Biochemist: A lone phenylalanine sits among the aliphatic side chains of a helical site on bacterial 3-dehydroquinate dehydratase, our target: MAKPVIIRGLRLGEGMPKICIPLVEHTREGTLKEAQKLPGFSPDLAEWRADFFEDVLKPGCTVKILEDLRQILGDLPILFTYRTKKEGGAFEPPAQEYADLLLEAAGSHLADLFDVELSTSPDILKDLVSGIHSCGAKIILSSHNFKETPSFPDMVSKLHQMQALEADLAKIAVMPHCASDVLSLLSAVETVDREGQTPVIGMAMGGTGLISRLAGEVFGSAITFGAAEKASAPGQIDAAELRRILELLHNAL

The starting minibinder has 64 residues: MSDLKIILLFQIGTLVAAGRYRLARRILRKNGITKEELRDYMKENFPDRMDDYEAFAASSDDDN

Co-folded model of the target and the binder:
Amino acid sequence: MAKPVIIRGLRLGEGMPKICIPLVEHTREGTLKEAQKLPGFSPDLAEWRADFFEDVLKPGCTVKILEDLRQILGDLPILFTYRTKKEGGAFEPPAQEYADLLLEAAGSHLADLFDVELSTSPDILKDLVSGIHSCGAKIILSSHNFKETPSFPDMVSKLHQMQALEADLAKIAVMPHCASDVLSLLSAVETVDREGQTPVIGMAMGGTGLISRLAGEVFGSAITFGAAEKASAPGQIDAAELRRILELLHNAL
Amino acid sequence: MSDLKIILLFQIGTLVAAGRYRLARRILRKNGITKEELRDYMKENFPDRMDDYEAFAASSDDDN
Repeated sequence: MAKPVIIRGLRLGEGMPKICIPLVEHTREGTLKEAQKLPGFSPDLAEWRADFFEDVLKPGCTVKILEDLRQILGDLPILFTYRTKKEGGAFEPPAQEYADLLLEAAGSHLADLFDVELSTSPDILKDLVSGIHSCGAKIILSSHNFKETPSFPDMVSKLHQMQALEADLAKIAVMPHCASDVLSLLSAVETVDREGQTPVIGMAMGGTGLISRLAGEVFGSAITFGAAEKASAPGQIDAAELRRILELLHNAL
Repeated sequence: MSDLKIILLFQIGTLVAAGRYRLARRILRKNGITKEELRDYMKENFPDRMDDYEAFAASSDDDN
């Protein structure tokens, strides 16, 4: 079992998967309105999907929102995510602008955990990882395949690559086309988690992959994503129902 | 079949595919799920993984 990553007392990679609720609004006002609702869902952490924010690439704009988010959310851990188009988002910024955004947000000391895409060019990626760590923040290195599920050896290799690049957590998300793809993903997560290095996050997307969002405790997936009110993706479950199911499974172990 | 049992069968089937036989047996035993129920579930839902089930069923690691 990997050594847990500790953020504001939250222990990632130990016990039940932690419930993360994403904020996915386009405006500052919308983002803050949805953030005010988050405590009512009792998440373990919040994700700000900053790529949905219309002014995200304007200097200083994300830091102002992070100030407001920290005030609204109190001590709740915040995961900062800009999802690029190559990894399933809407827009592909120049790689240096992507890095500068994450470094600006990390330097504010208002977010705790940063999603950094493994597909980022290698020179920029190394500087980005080093820069975020220098700010005292933690990193999820992530890879998303919206087309298919890679082979078991390829998924294990990718998780190992993330660990070698000094990720605090290693994340893969894949698109299953059958139940066996979901088994393969979860087997890869379990294999890497058992090695006892860096905590892992794995999910199989879509409705076919729903079980992967529920069964993470046994396989060592550290975070699972629930929805508050904007759950429109296939396979998403609201956070209260997700918590109930996670507790039932925990008690059956 | 209850929703909890379906999720448990998925978990156990995945542990079998990963070669984690002791843990798979422990969860089966705790929850009163038979090897026959697991086999039927895996045959229906993971037909391409039945070699993994057969290896599990043939194993003798302090089990039934």

Structural biologist: That is target F219, which faces the binder's first helix. Every structure and binding effect here is computed, not measured.

Biochemist: Judge the binder with L to F at position 4 and L to Y at position 15: does binding drop?

Structural biologist: Yes, predicted binding drops sharply. L4 originally rests on target L248, and L15 on V218 and F219. The variant has no reliable placement; perhaps aromatics are too bulky at one or both spots.

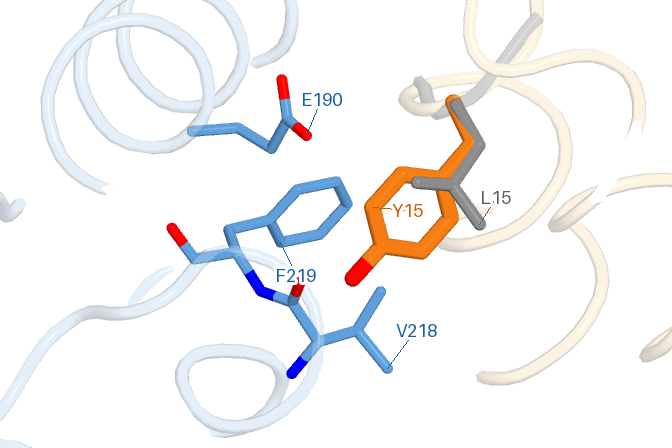
L to Y at position 15, overlaid on the earlier pose near target V218 and F219, with the old side chain gray, the new orange and target residues blue. Throughout, dashed lines are the polar contacts of just the one model drawn; the discussion ignores those that don't recur across predictions.

Biochemist: True or false: L to M at position 4 with F to W at position 10 binds less well than the running best.

Structural biologist: True, as modelled. F10 nestles among target V182, L183, L186 and I211. Tryptophan may overfill that space, but the pose is uncertain and methionine could also contribute.

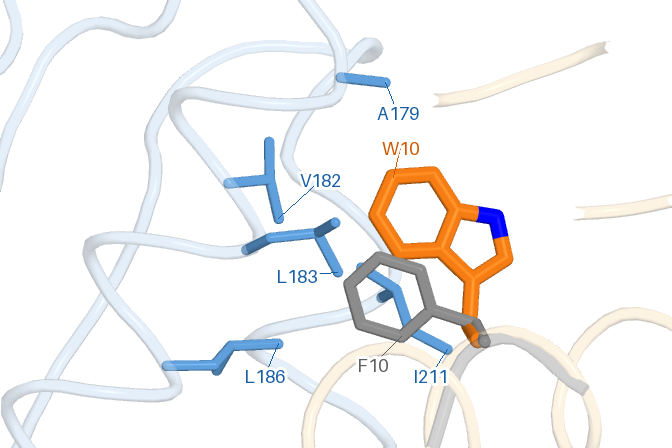
F to W at position 10, with target V182, L183, L186 and I211.

Biochemist: Tell me whether Q to V at position 11 with A to S at position 18 gains or loses affinity.

Structural biologist: It gains greatly in predicted affinity and becomes the running best. Q11 touches target A215, whereas valine meets V218 and F219. A18 only grazes the target, whereas serine hydrogen-bonds to its S187. Either the nonpolar packing or the new bond could be responsible.

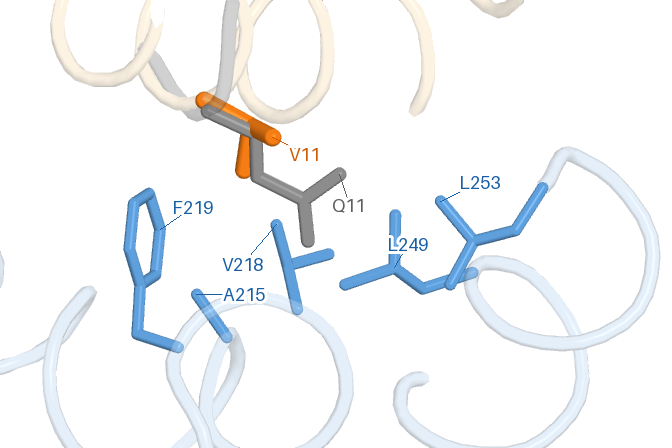
Q to V at position 11, with target A215, V218 and F219.

Biochemist: Gain, loss or no change from R to K at position 20 and N to D at position 31?

Structural biologist: A predicted loss. Lysine keeps the loop's salt bridge to target E190, but aspartate loses N31's hydrogen bond to the target's A252 backbone, plausibly because it lacks an amide donor. The pose also shifts, obscuring the cause.

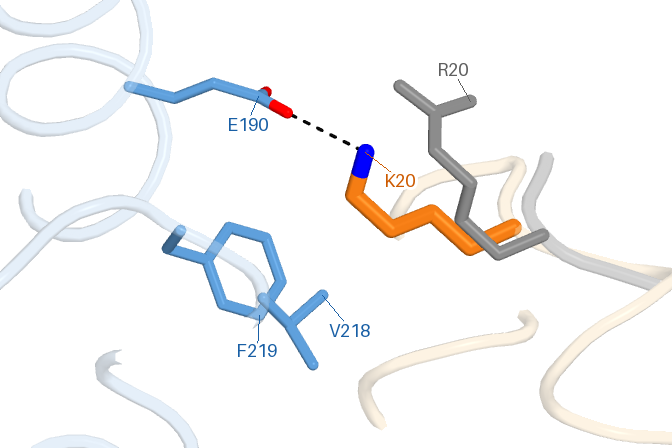
R to K at position 20, with the old binder overlaid on the new pose near target E190, V218 and F219.

Biochemist: Does V to A at position 11 push affinity up or down?

Structural biologist: Up, in the prediction, so alanine joins the running best. It keeps valine's contacts with target V218 and F219, while binder L4 now reaches target L249. A smaller side chain probably lets the helix settle better.

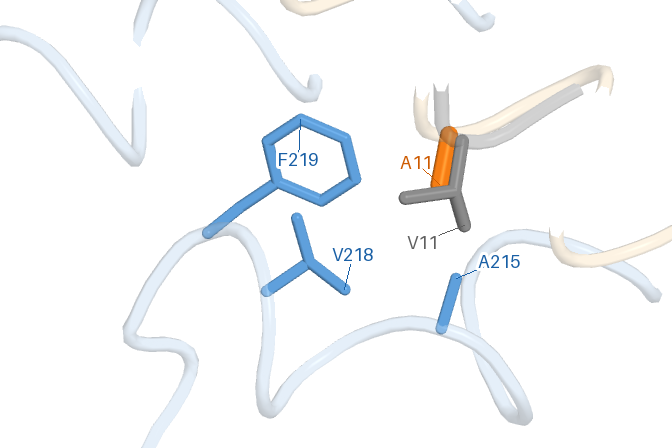
V to A at position 11, with target A215, V218 and F219.

Biochemist: Say we introduce V to L at position 16. Gain, loss, or no real change?

Structural biologist: A computed loss. Neither side chain steadily touches the target, and binder T14 and R49 actually gain contacts, so the interface leaves this unexplained.

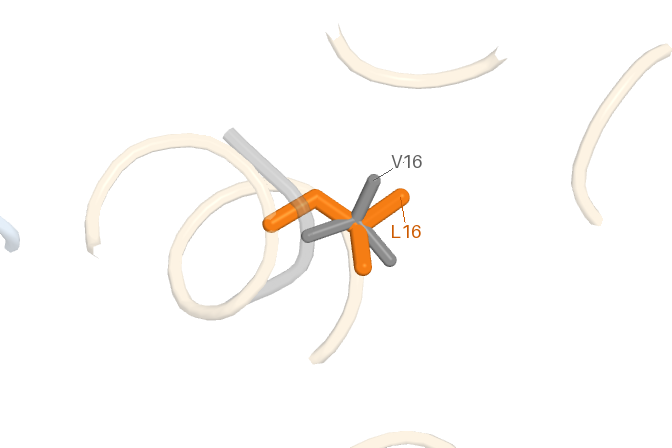
V to L at position 16, with no target residue close enough to draw.

Biochemist: Judge F to L at position 10 with T to I at position 14: does binding drop?

Structural biologist: Yes, steeply in the prediction, with no dependable pose. In the running best, F10 contacts target V182, L186 and I211, and T14 contacts L183, L186 and F219. Either substitution might spoil that central fit.

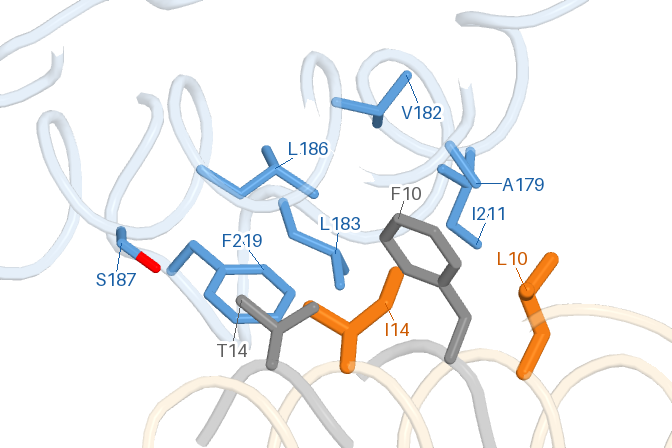
F to L at position 10 and T to I at position 14, with target L183, L186, I211 and F219.

Biochemist: True or false: with L to A at position 9, the binder falls short of the running best.

Structural biologist: True; predicted binding is far weaker. Neither residue holds a target contact, yet binder L4 loses target L249 and binder I7 loses target L214. L9 may support the binder's own fold.

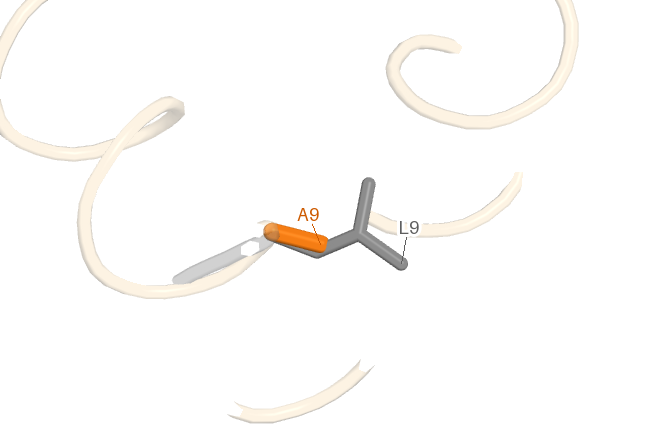
L to A at position 9, with no target residue close enough to draw.

Biochemist: Does G to V at position 13 with T to I at position 14 gain or lose affinity?

Structural biologist: It loses heavily, as modelled. Valine leans on target L183, which glycine only brushes, and isoleucine keeps threonine's partners. However, binder A11 and L15 both lose target F219, suggesting that added bulk disturbs the helix's seating.

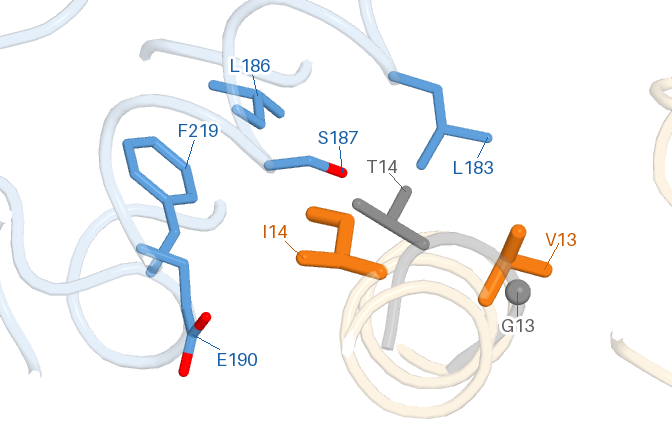
G to V at position 13 and T to I at position 14, with target L183, L186 and F219.

Biochemist: Gain, loss or no change from S to Q at position 18 and R to W at position 20?

Structural biologist: A large predicted loss, without a trustworthy pose. S18 bonds to target S187, and R20 pairs with target E190. Tryptophan cannot form that salt bridge, though this round doesn't separate the substitutions.

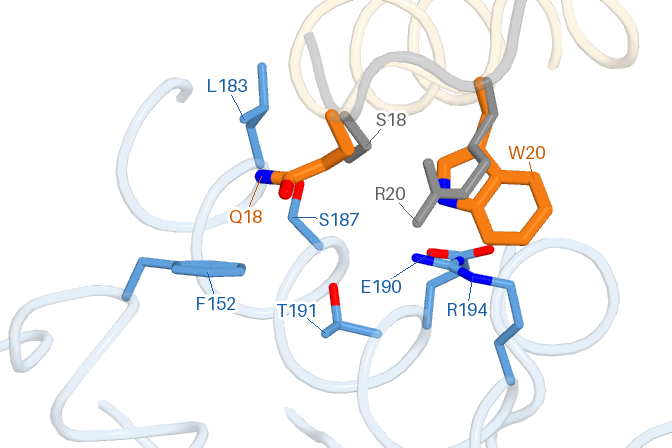
S to Q at position 18 and R to W at position 20, overlaid on the earlier pose near target S187, E190 and R194.

Biochemist: Your opinion on I to A at position 12 with G to V at position 13: affinity up or down?

Structural biologist: Neither, the prediction suggests. Position 12 makes no steady target contact, and position 13 skims target L183 before and after. Tolerance of valine here casts suspicion on I14 in the earlier pairing, without proving it harmful. The running best stands.

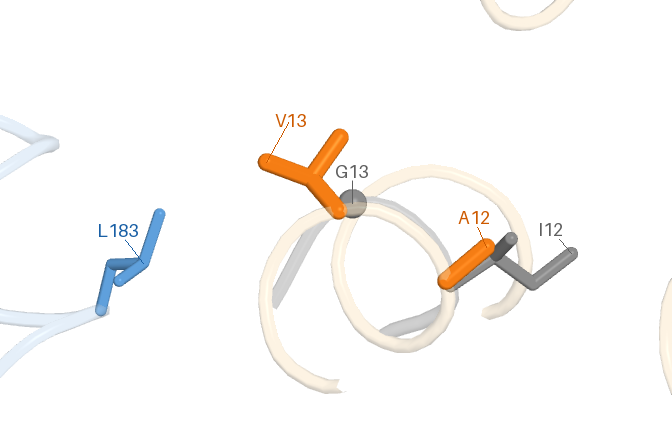
I to A at position 12 and G to V at position 13, with target L183.

Biochemist: Say we make S to K at position 18. Gain, loss, or no real change?

Structural biologist: A modelled loss. Lysine replaces serine's bond to target S187 with one to its backbone, adding a salt bridge to E190 and a hydrogen bond to T191. Those richer contacts don't explain the decline.

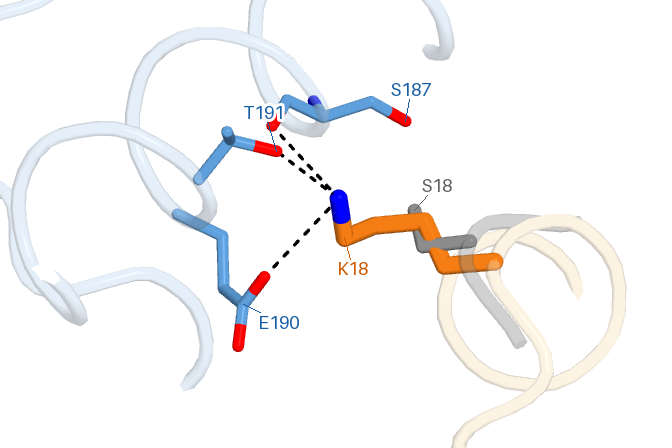
S to K at position 18, with target S187, E190 and T191.

Biochemist: Judge R to Q at position 20: does binding drop?

Structural biologist: Yes, it is predicted to drop. Glutamine still touches target E190, but the salt bridge disappears, as does binder S18's bond to target S187. Arginine's charge seems useful despite the target's positive R194 nearby.

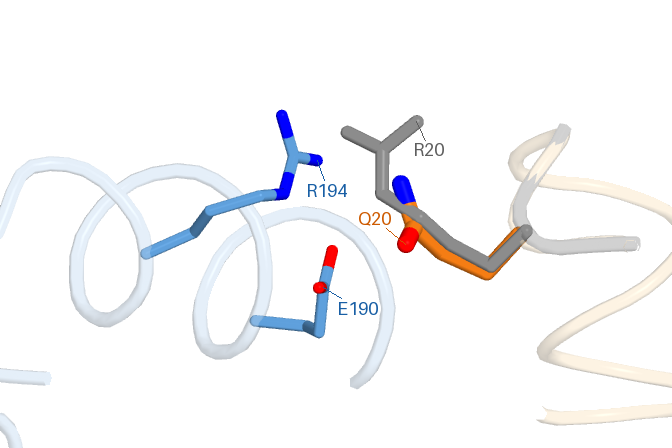
R to Q at position 20, with target E190 and R194.

Biochemist: True or false: K to E at position 5 with A to L at position 11 weakens binding.

Structural biologist: True, by a wide computed margin. Position 5 has no steady target contact either way. Leucine keeps target F219 but trades V218 for I211 and A215, while binder L4, I7 and F10 all lose packing. Crowding at 11 seems likely, though the charge reversal may contribute.

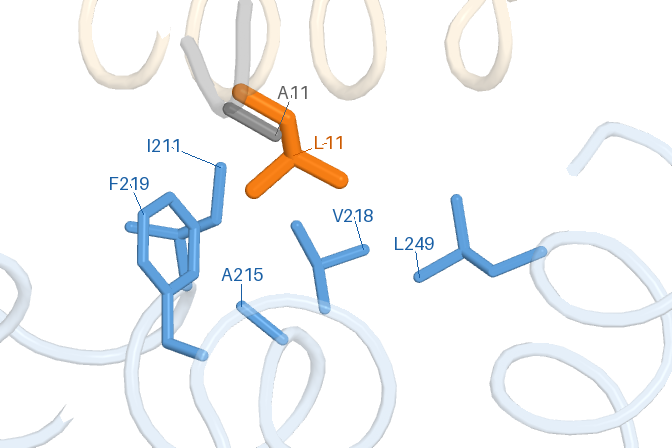
A to L at position 11, with target I211, A215, V218 and F219.

Biochemist: Tell me whether F to I at position 10 gains or loses affinity.

Structural biologist: It loses predicted affinity. Phenylalanine spans target V182, L186 and I211; isoleucine retains only I211. The shorter, branched side chain apparently cannot cover this hydrophobic patch, and new hydrogen bonds from binder R49 don't compensate.

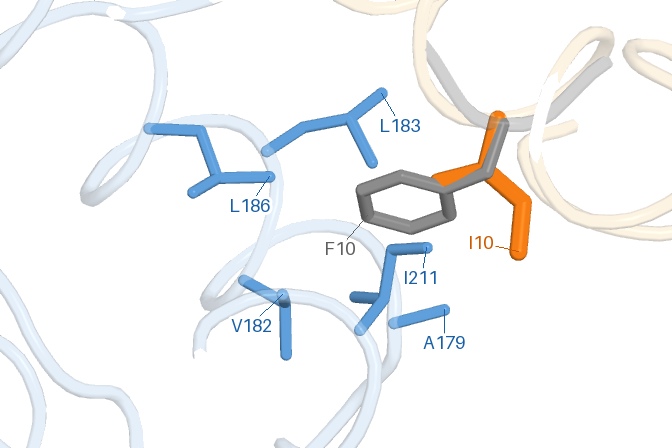
F to I at position 10, with target V182, L186 and I211.

Biochemist: Gain, loss or no change from I to Y at position 27 and N to I at position 31?

Structural biologist: A severe predicted loss, with placement uncertain. From the second helix, I27 normally meets target L253, and N31 bonds to the target's A252 backbone. Tyrosine may be too large, and isoleucine's side chain cannot hydrogen-bond.

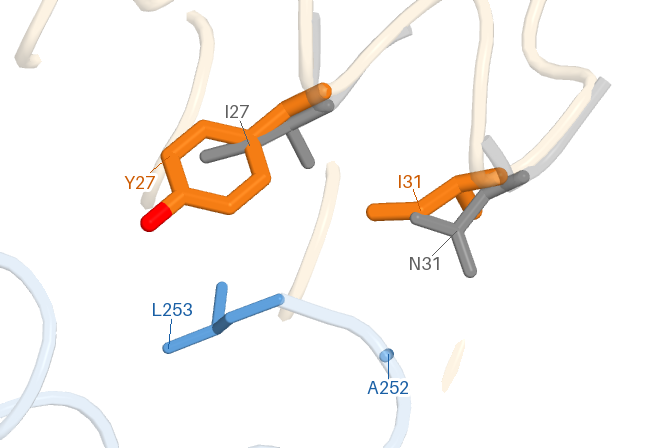
I to Y at position 27 and N to I at position 31, overlaid on the earlier pose near target A252 and L253.

Biochemist: Would S to H at position 18 push affinity up or down?

Structural biologist: Neither direction, as modelled, so serine stays. Where serine bonds to target S187, histidine bonds to that residue's backbone, E190 and T191, and touches F152. As with lysine, extra contacts bring no predicted advantage.

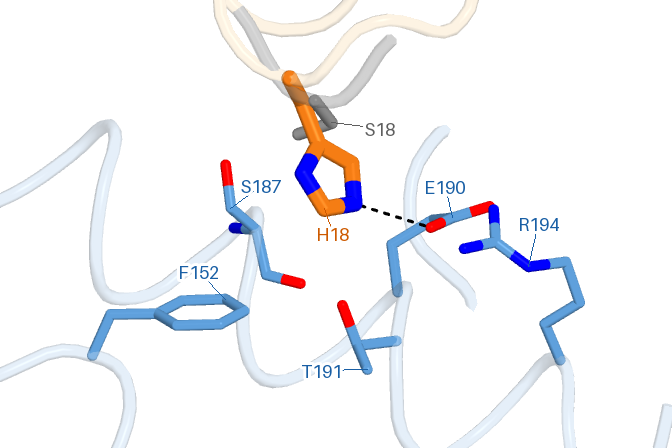
S to H at position 18, with target F152, S187, E190 and T191.

Biochemist: Which design comes out best overall?

Structural biologist: The one carrying Q to A at position 11 and A to S at position 18, with a confidently modelled interface and far better predicted binding than the start: MSDLKIILLFAIGTLVASGRYRLARRILRKNGITKEELRDYMKENFPDRMDDYEAFAASSDDDN

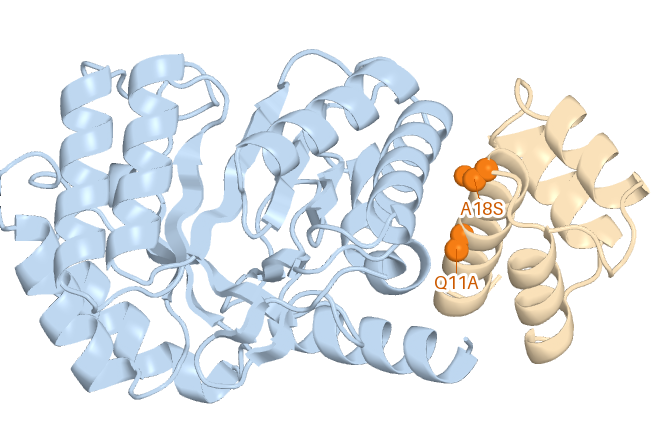
The final complex, target pale blue and binder pale orange, with the changed side chains A11 and S18 as orange spheres.

Biochemist: So what does this target want from a binder?

Structural biologist: The predictions favor a closely seated, largely nonpolar helix face: L4, I7 and L8 near target L249, phenylalanine at 10 across V182, L186 and I211, and a small alanine at 11 joining T14 and L15 against target F219. At the polar edge, they favor serine or histidine at 18 by target S187, and arginine at 20 opposite target E190. They also favor keeping binder L9 and V16, despite their lack of steady target contacts.

They discourage isoleucine at 10, lysine at 18 and glutamine at 20. On the less direct evidence of paired substitutions, they also discourage bulk at 11, isoleucine at 14, and disturbing I27 and N31 where they meet the target's chain end.